Substitutions in a nanobody against a bacterial decarboxylase

The target is a bacterial 2-oxo-4-hydroxy-4-carboxy-5-ureidoimidazoline decarboxylase.

Target sequence: MDISEFNSKNEEQIREELSRCCGSRNWVNCMLSSRPFNGLDQMLEIADKCWEQTNEEDWLESFHHHPKIGDIESLAKKFASTSNMAGDEQSGVKNADMKILQALAEGNRDYEEKFGFIFIVYASGKRAEEMLGILNERMNNDRYSEIRIAAAEQHKITRLRITKMFA

Starting nanobody, numbered sequentially rather than by an antibody scheme: QVQLVETGGGLVQAGGSLRLSCATSGFDIRYFNMGWYRQAPGKERELVASISVSGRTNYADSVKGRFTISRDNAKNTISLEMNSLKPDDTAVYYCNIVGGRRFARDNWGQGTQVTVSS

Structure prediction before any mutation:
Amino acid sequence: MDISEFNSKNEEQIREELSRCCGSRNWVNCMLSSRPFNGLDQMLEIADKCWEQTNEEDWLESFHHHPKIGDIESLAKKFASTSNMAGDEQSGVKNADMKILQALAEGNRDYEEKFGFIFIVYASGKRAEEMLGILNERMNNDRYSEIRIAAAEQHKITRLRITKMFA
Amino acid sequence: QVQLVETGGGLVQAGGSLRLSCATSGFDIRYFNMGWYRQAPGKERELVASISVSGRTNYADSVKGRFTISRDNAKNTISLEMNSLKPDDTAVYYCNIVGGRRFARDNWGQGTQVTVSS
């Protein structure tokens, strides 16, 4: 889809497209009020400005639209492509992977219990071990700092989703 | 198999110094917050120093300024430099991950005894 095609959509169609990028209604409304968009770079700049105007309630609303990936089954499915599923898995590498997945599942549960929202991270290209390290580091933050980091991570996801609309 | 092996303890006079080392195997410490704990007779085990994944350190008030925790991710080890030791520092010292997880609960090493004489 190009930017011209996007700008030609009606308001409800554009609202649906923007909501898939970020679940904050205030952010979506800010974006809608900034139509038409002159190009991807300008649209991303407007997205940044709209996000800067959001608050904790908006951030929590956007986080709620993410699926919870907090159990071992869900994590195993997410990383199944690395397990070489041509038969039974019987290597020490598989055992090490299960320890990381278990730690990540426990960590996601602990994170949500501590902060009151799910762990949000821009995970494009990251391995499970890298995500575990990021989660463990962020567990050290107070809630005030952590929700701001999560909001920044949400915005990285939002920018990627906008970019992918026009790919 | 997860193993944590503490070394470097001993008998030292007050004001002296010791360096503890923790060799870990069965997991990669790079992805975990790590810490040194101590347990004196009749007391609960307490965290005295921690180092985060990114290298941020934290210390109990009783050891701040005297103890320094460090990590070497390439060697899978953590260390504790203890200076200006006091009789109250007498305890068995243990290393582990920081976080209170089931993983940590089941994998305590034997520890290393530190005895500080007055």

None of these nanobodies has been made or assayed, so every structure and binding effect is a prediction.

The first variant carries Phe32→Leu in the nanobody's CDR1, where the phenylalanine rests against the target's Ala103 and Leu132. The substitution is predicted to impair binding severely, and no reliable complex emerges. Leucine is also hydrophobic, but it probably cannot fill the space as the broad, flat ring does.

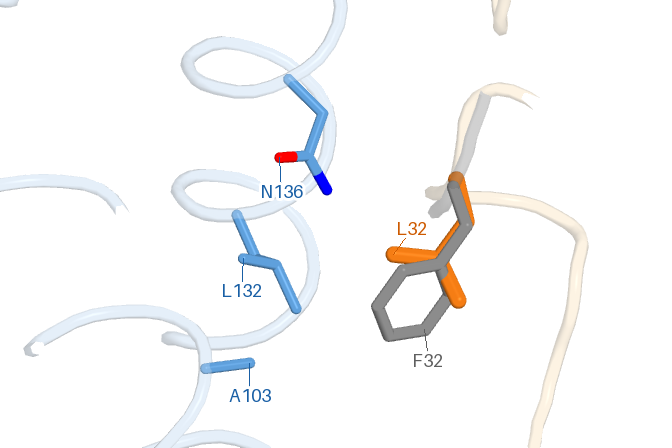
Phe32→Leu laid onto the earlier design's pose near Ala103, Leu132 and Asn136, with the old side chain gray, the new one orange and target residues blue. These views use one predicted model apiece and draw its polar contacts as dashes; the discussion ignores those that don't recur across predictions.

Next door, Asn33→Ile replaces a residue that lies against the target's Asn136 and hydrogen-bonds to its backbone and to Asn140. This is expected to hurt badly, leaving the nanobody's placement uncertain. An isoleucine side chain can make neither hydrogen bond, which may explain the loss.

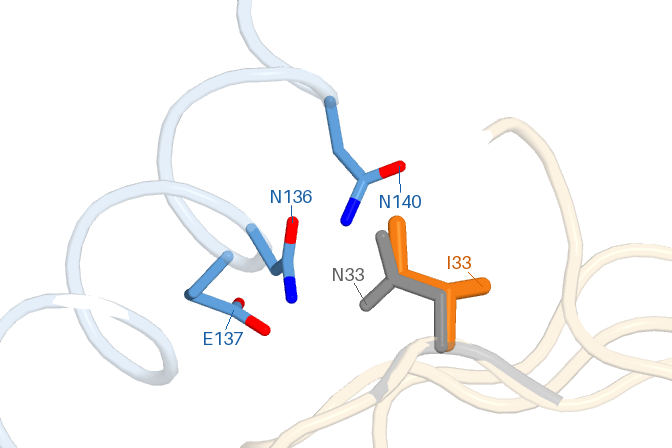
Asn33→Ile overlaid on the earlier pose, with the target's Asn136, Glu137 and Asn140.

Tyr31→Asp removes a CDR1 ring that covers the target's Glu129, Leu132 and Gly133, at a position whose backbone bonds to Asn136. It is predicted to impair binding greatly, with no dependable docking. Glycine leaves an open patch on a helix that a ring can lie across, and aspartate likely gives up that cover while bringing negative charge near Glu129.

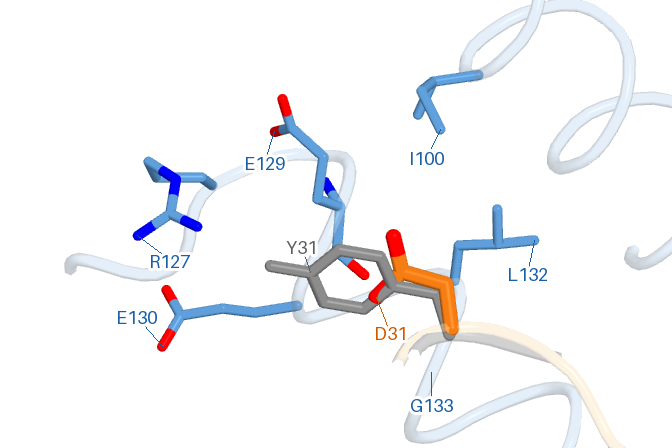
Tyr31→Asp overlaid on the earlier pose, near the target's Glu129, Glu130, Leu132 and Gly133.

Tyr31→Ala trims the same ring to a methyl group. A heavy loss of binding is again predicted, and the complex is too uncertain to interpret. Since alanine is neutral, the missing ring is a better common explanation for both results than charge.

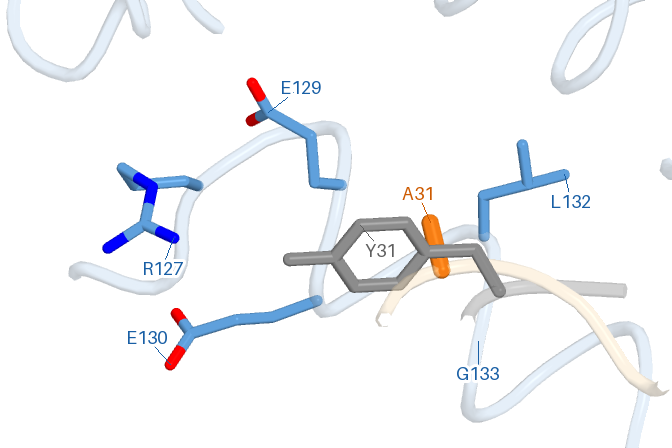
Tyr31→Ala with the target's Glu129, Leu132 and Gly133.

In CDR3, Arg102→Glu reverses the charge of a residue that only grazes the target's Glu106. The variant is predicted to improve binding and becomes the working design. Glu102 forms a salt bridge with the target's Arg109, packs against Glu106 and bonds to it through the backbone. The nanobody's Phe103 gains a backbone hydrogen bond to Glu106 too, and its Val2 meets the target's Lys99. Pairing with Arg109 and a better-seated loop apparently outweigh having two glutamates close together.

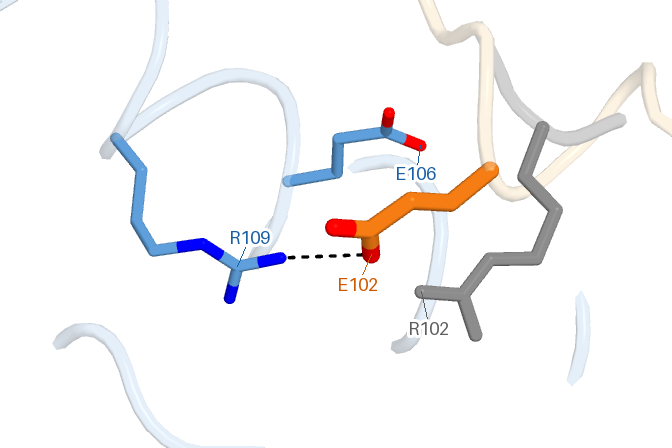
Arg102→Glu with the target's Glu106 and Arg109.

Val53→Pro alters a CDR2 residue whose backbone hydrogen-bonds to the target's Glu137. The substitution is expected to hurt sharply, and it yields no trustworthy binding mode. Proline lacks an amide hydrogen and restricts the backbone, so it probably disrupts both that bond and the loop's shape.

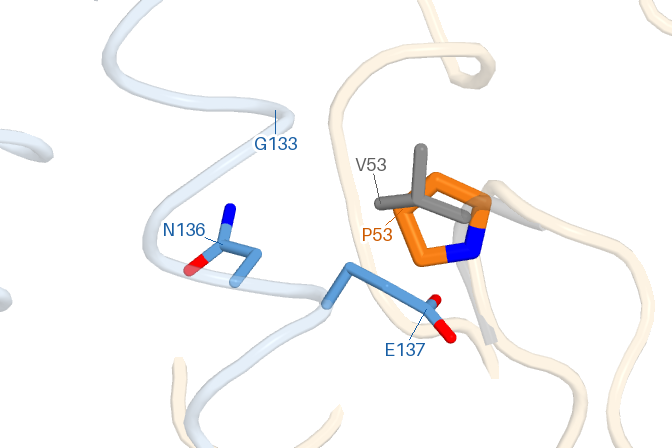
Val53→Pro overlaid on the earlier pose, beside the target's Gly133, Asn136 and Glu137.

Gly100→Leu adds a side chain in CDR3, where glycine makes only glancing contact with the target's Glu106 and Asp110. This is expected to help, so it joins Glu102 in the working design. Leu100 packs against Glu106, although the nanobody's Val2 leaves the target's Lys99 and its Phe32 leaves Ala103. Glutamate has a nonpolar stem beneath its charged tip, and leucine plausibly fills an empty space alongside it.

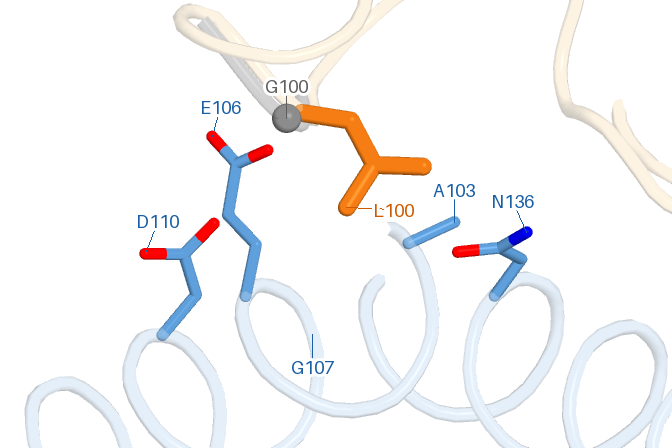
Gly100→Leu among the target's Ala103, Glu106, Gly107, Asp110 and Asn136.

Leu100→Phe exchanges that leucine, resting on Glu106, for an aromatic ring. The variant is predicted to impair binding drastically, and its position on the target cannot be settled. A rigid ring may fit poorly in a space that suits leucine.

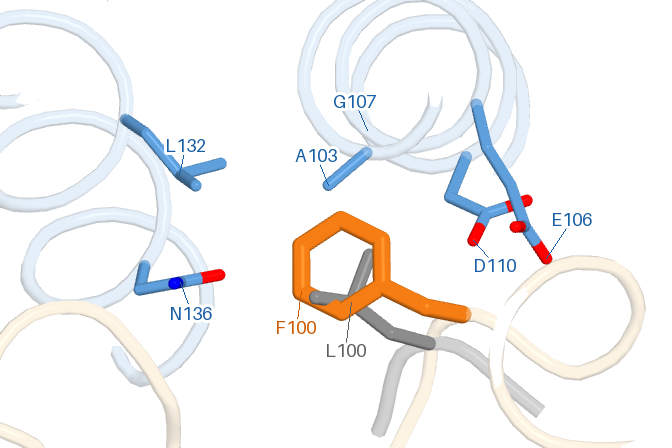
Leu100→Phe with the target's Ala103, Glu106, Gly107, Leu132 and Asn136.

Back in CDR2, Ser52→Gln lengthens a side chain that hydrogen-bonds to the target's Glu137. Predicted binding is about unchanged, and the serine stays. Gln52 instead touches and bonds to the target's Asn140, while the nanobody's Arg56 loses its salt bridge and hydrogen bond to Glu137 and Val53 lifts off Gly133. The gains and losses seem to cancel.

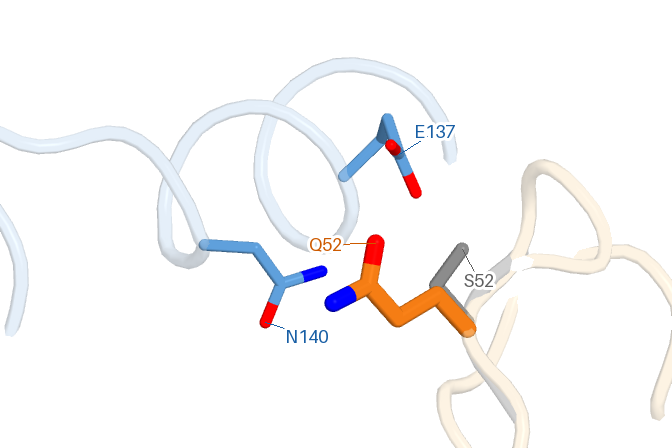
Ser52→Gln with the target's Glu137 and Asn140.

Ser54→Asn changes another CDR2 serine, which sits against Glu137 and bonds to it through both backbone and side chain. It is expected neither to help nor to hurt, and is not adopted. Asn54 keeps the packing and the backbone bond, and the nanobody's Leu100 picks up the target's Ala103. The lost side-chain bond appears to matter little.

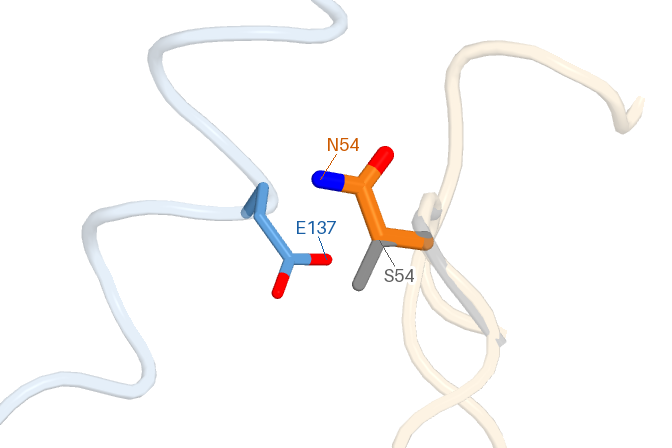
Ser54→Asn beside the target's Glu137.

With Ser52→Val, the hydroxyl that bonds to Glu137 gives way to a small nonpolar branch. Little change in binding is predicted, so the working design stands. Val52 leans on the target's Asn140, but the nanobody's Asn33 loses its bond to that residue, and Val53 and Ser54 lose some packing. The serine's hydrogen bond seems dispensable when another contact replaces it.

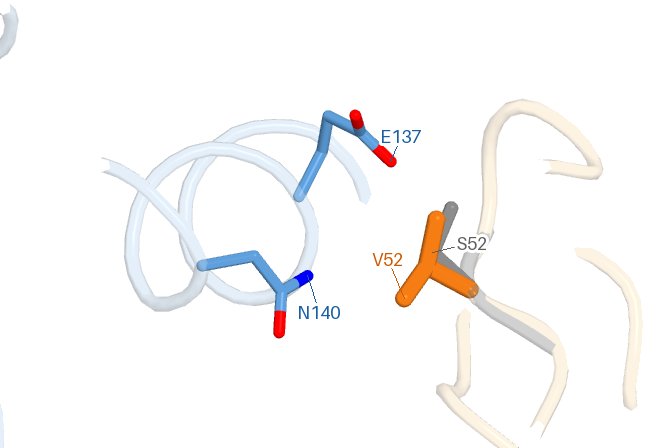
Ser52→Val with the target's Glu137 and Asn140.

Asn33→His puts a polar ring in place of the CDR1 amide that links to the target's Asn136 and Asn140. This is predicted to impair binding profoundly, with no credible arrangement of the complex. Histidine can form hydrogen bonds, so this result and the isoleucine one together suggest that asparagine's size and geometry matter as well as its polarity.

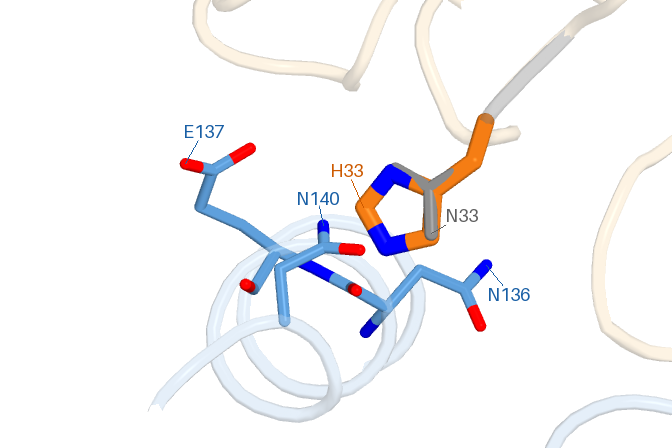
Asn33→His overlaid on the earlier pose, with the target's Asn136, Glu137 and Asn140.

Val53→Glu introduces a charge where valine now rests on the target's Gly133 and bonds through its backbone to Glu137. The variant is expected to hurt a great deal. Glu53 keeps both contacts but presses against the like-charged Glu137, while the nanobody's Asn33 and Ser54 lose packing on Asn136 and Glu137, respectively. Repulsion is the likely cause, and unlike Glu102, this glutamate gains no salt bridge in compensation.

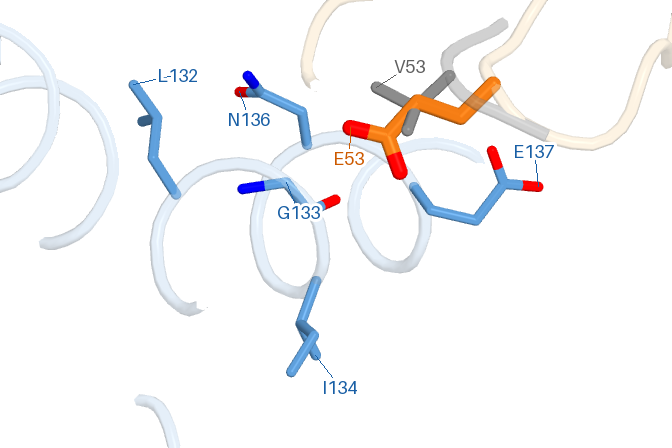
Val53→Glu near the target's Gly133, Ile134, Asn136 and Glu137.

Leu100→Tyr places a hydroxyl-bearing ring where leucine meets the target's Glu106. It is predicted to impair binding, though less than phenylalanine does. Tyr100 touches the target's Ala103, Glu106, Gly107 and Asn136 and hydrogen-bonds to Asn136, but the nanobody's Asn33 loses its bond to Asn140. The new bond may partly offset an awkward ring, yet more contacts do not guarantee a better fit.

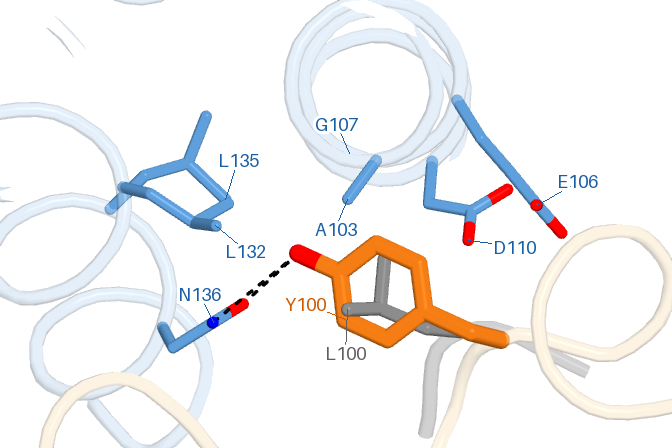
Leu100→Tyr among the target's Ala103, Glu106, Gly107 and Asn136.

Ser54→Tyr greatly enlarges the serine that packs against and bonds twice to Glu137. Binding is expected to stay much the same, and the substitution is set aside. Tyr54 retains the backbone bond and the packing without finding a new partner, suggesting that there is open space here.

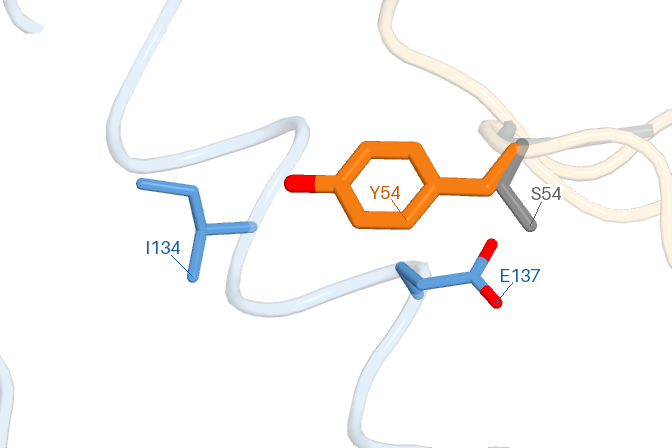
Ser54→Tyr with the target's Ile134 and Glu137.

Phe32→Gln makes a polar residue of the CDR1 ring, which in the working design touches the target's Leu132. This is expected to hurt. Gln32 hydrogen-bonds to the target's Asn136 and the nanobody's Leu100 reaches Ala103, but the Leu132 contact disappears and Val53 leaves the target's Gly133. As with leucine, the ring's packing seems hard to replace, though the new bond may soften the loss.

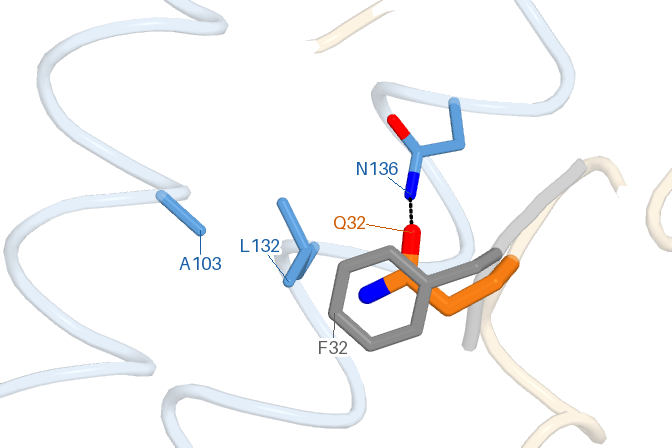
Phe32→Gln with the target's Ala103, Leu132 and Asn136.

Ser52→His swaps the hydroxyl bonded to Glu137 for an imidazole ring. The variant is predicted to impair binding severely. His52 touches and bonds to the target's Asn140, as glutamine does, but the nanobody shifts: its Asn33 loses packing on Asn136 and the bond to Asn140, and Val53 comes off Gly133. A stiff ring probably cannot be accommodated where a small or flexible side chain can.

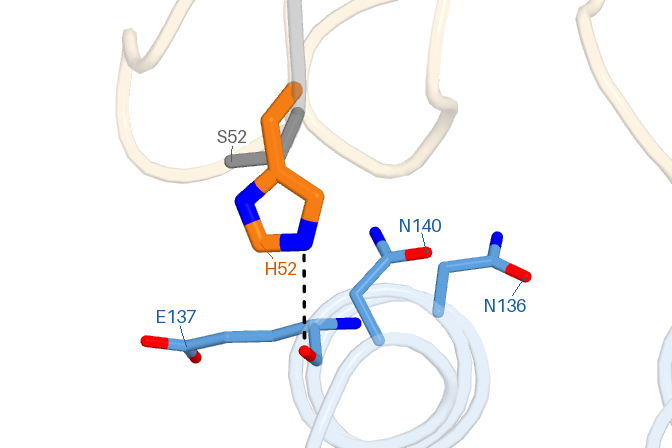
Ser52→His with the target's Asn136, Glu137 and Asn140.

Ser54→Ile brings a branched hydrocarbon to the serine's place against Glu137. No appreciable effect on binding is predicted, and serine is retained. Ile54 preserves the backbone bond and packing, and neighboring Val53 also comes to rest on Glu137. This position seems to contribute mainly through its backbone.

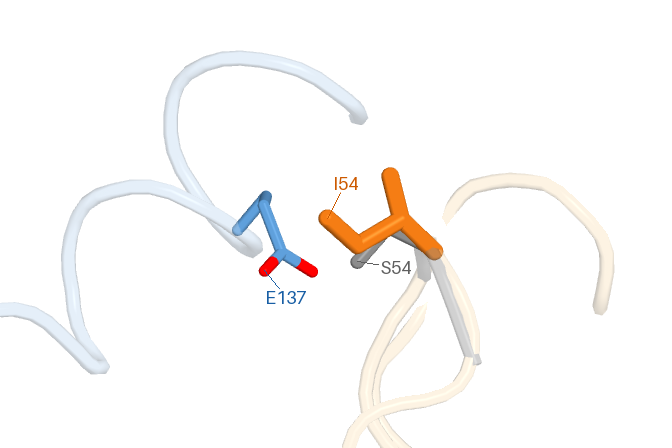
Ser54→Ile beside the target's Glu137.

The best design overall combines Arg102→Glu and Gly100→Leu. It is predicted to bind far better than the starting nanobody, with a confidently modelled interface.

Final sequence: QVQLVETGGGLVQAGGSLRLSCATSGFDIRYFNMGWYRQAPGKERELVASISVSGRTNYADSVKGRFTISRDNAKNTISLEMNSLKPDDTAVYYCNIVGLREFARDNWGQGTQVTVSS

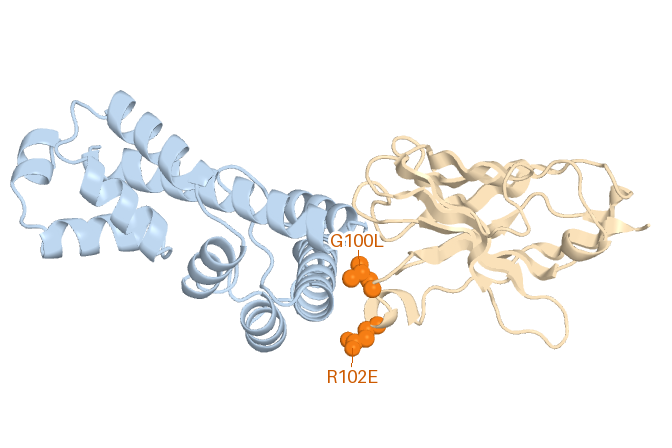
The whole final complex, with the target pale blue, the nanobody pale orange and the substituted Leu100 and Glu102 side chains as orange spheres.

The predictions favor a binder that grips two helical stretches of this target. Along the stretch from Glu129 to Asn140, CDR1 does best with Tyr31 over Glu129 and Gly133, Phe32 against Leu132, and Asn33 bonded to Asn136 and Asn140. CDR2 surrounds the target's Glu137 with backbone hydrogen bonds and a salt bridge from Arg56, a residue that is never varied. Valine suits nanobody position 53, position 52 accepts small or flexible side chains, and position 54 tolerates polar, aliphatic and aromatic ones.

On the stretch from Lys99 to Arg109, the predictions favor leucine at nanobody position 100 against the target's Glu106, and glutamate at 102 paired with the target's Arg109. The backbones of the nanobody's Arg101, Glu102 and Phe103 all bond to Glu106, and Phe103 packs against the target's Lys99 and Ala103. The substitutions to avoid in the nanobody are those that remove the rings at 31 or 32, replace Asn33, put proline or a negative charge at 53, or introduce histidine at 52 or an aromatic ring at 100.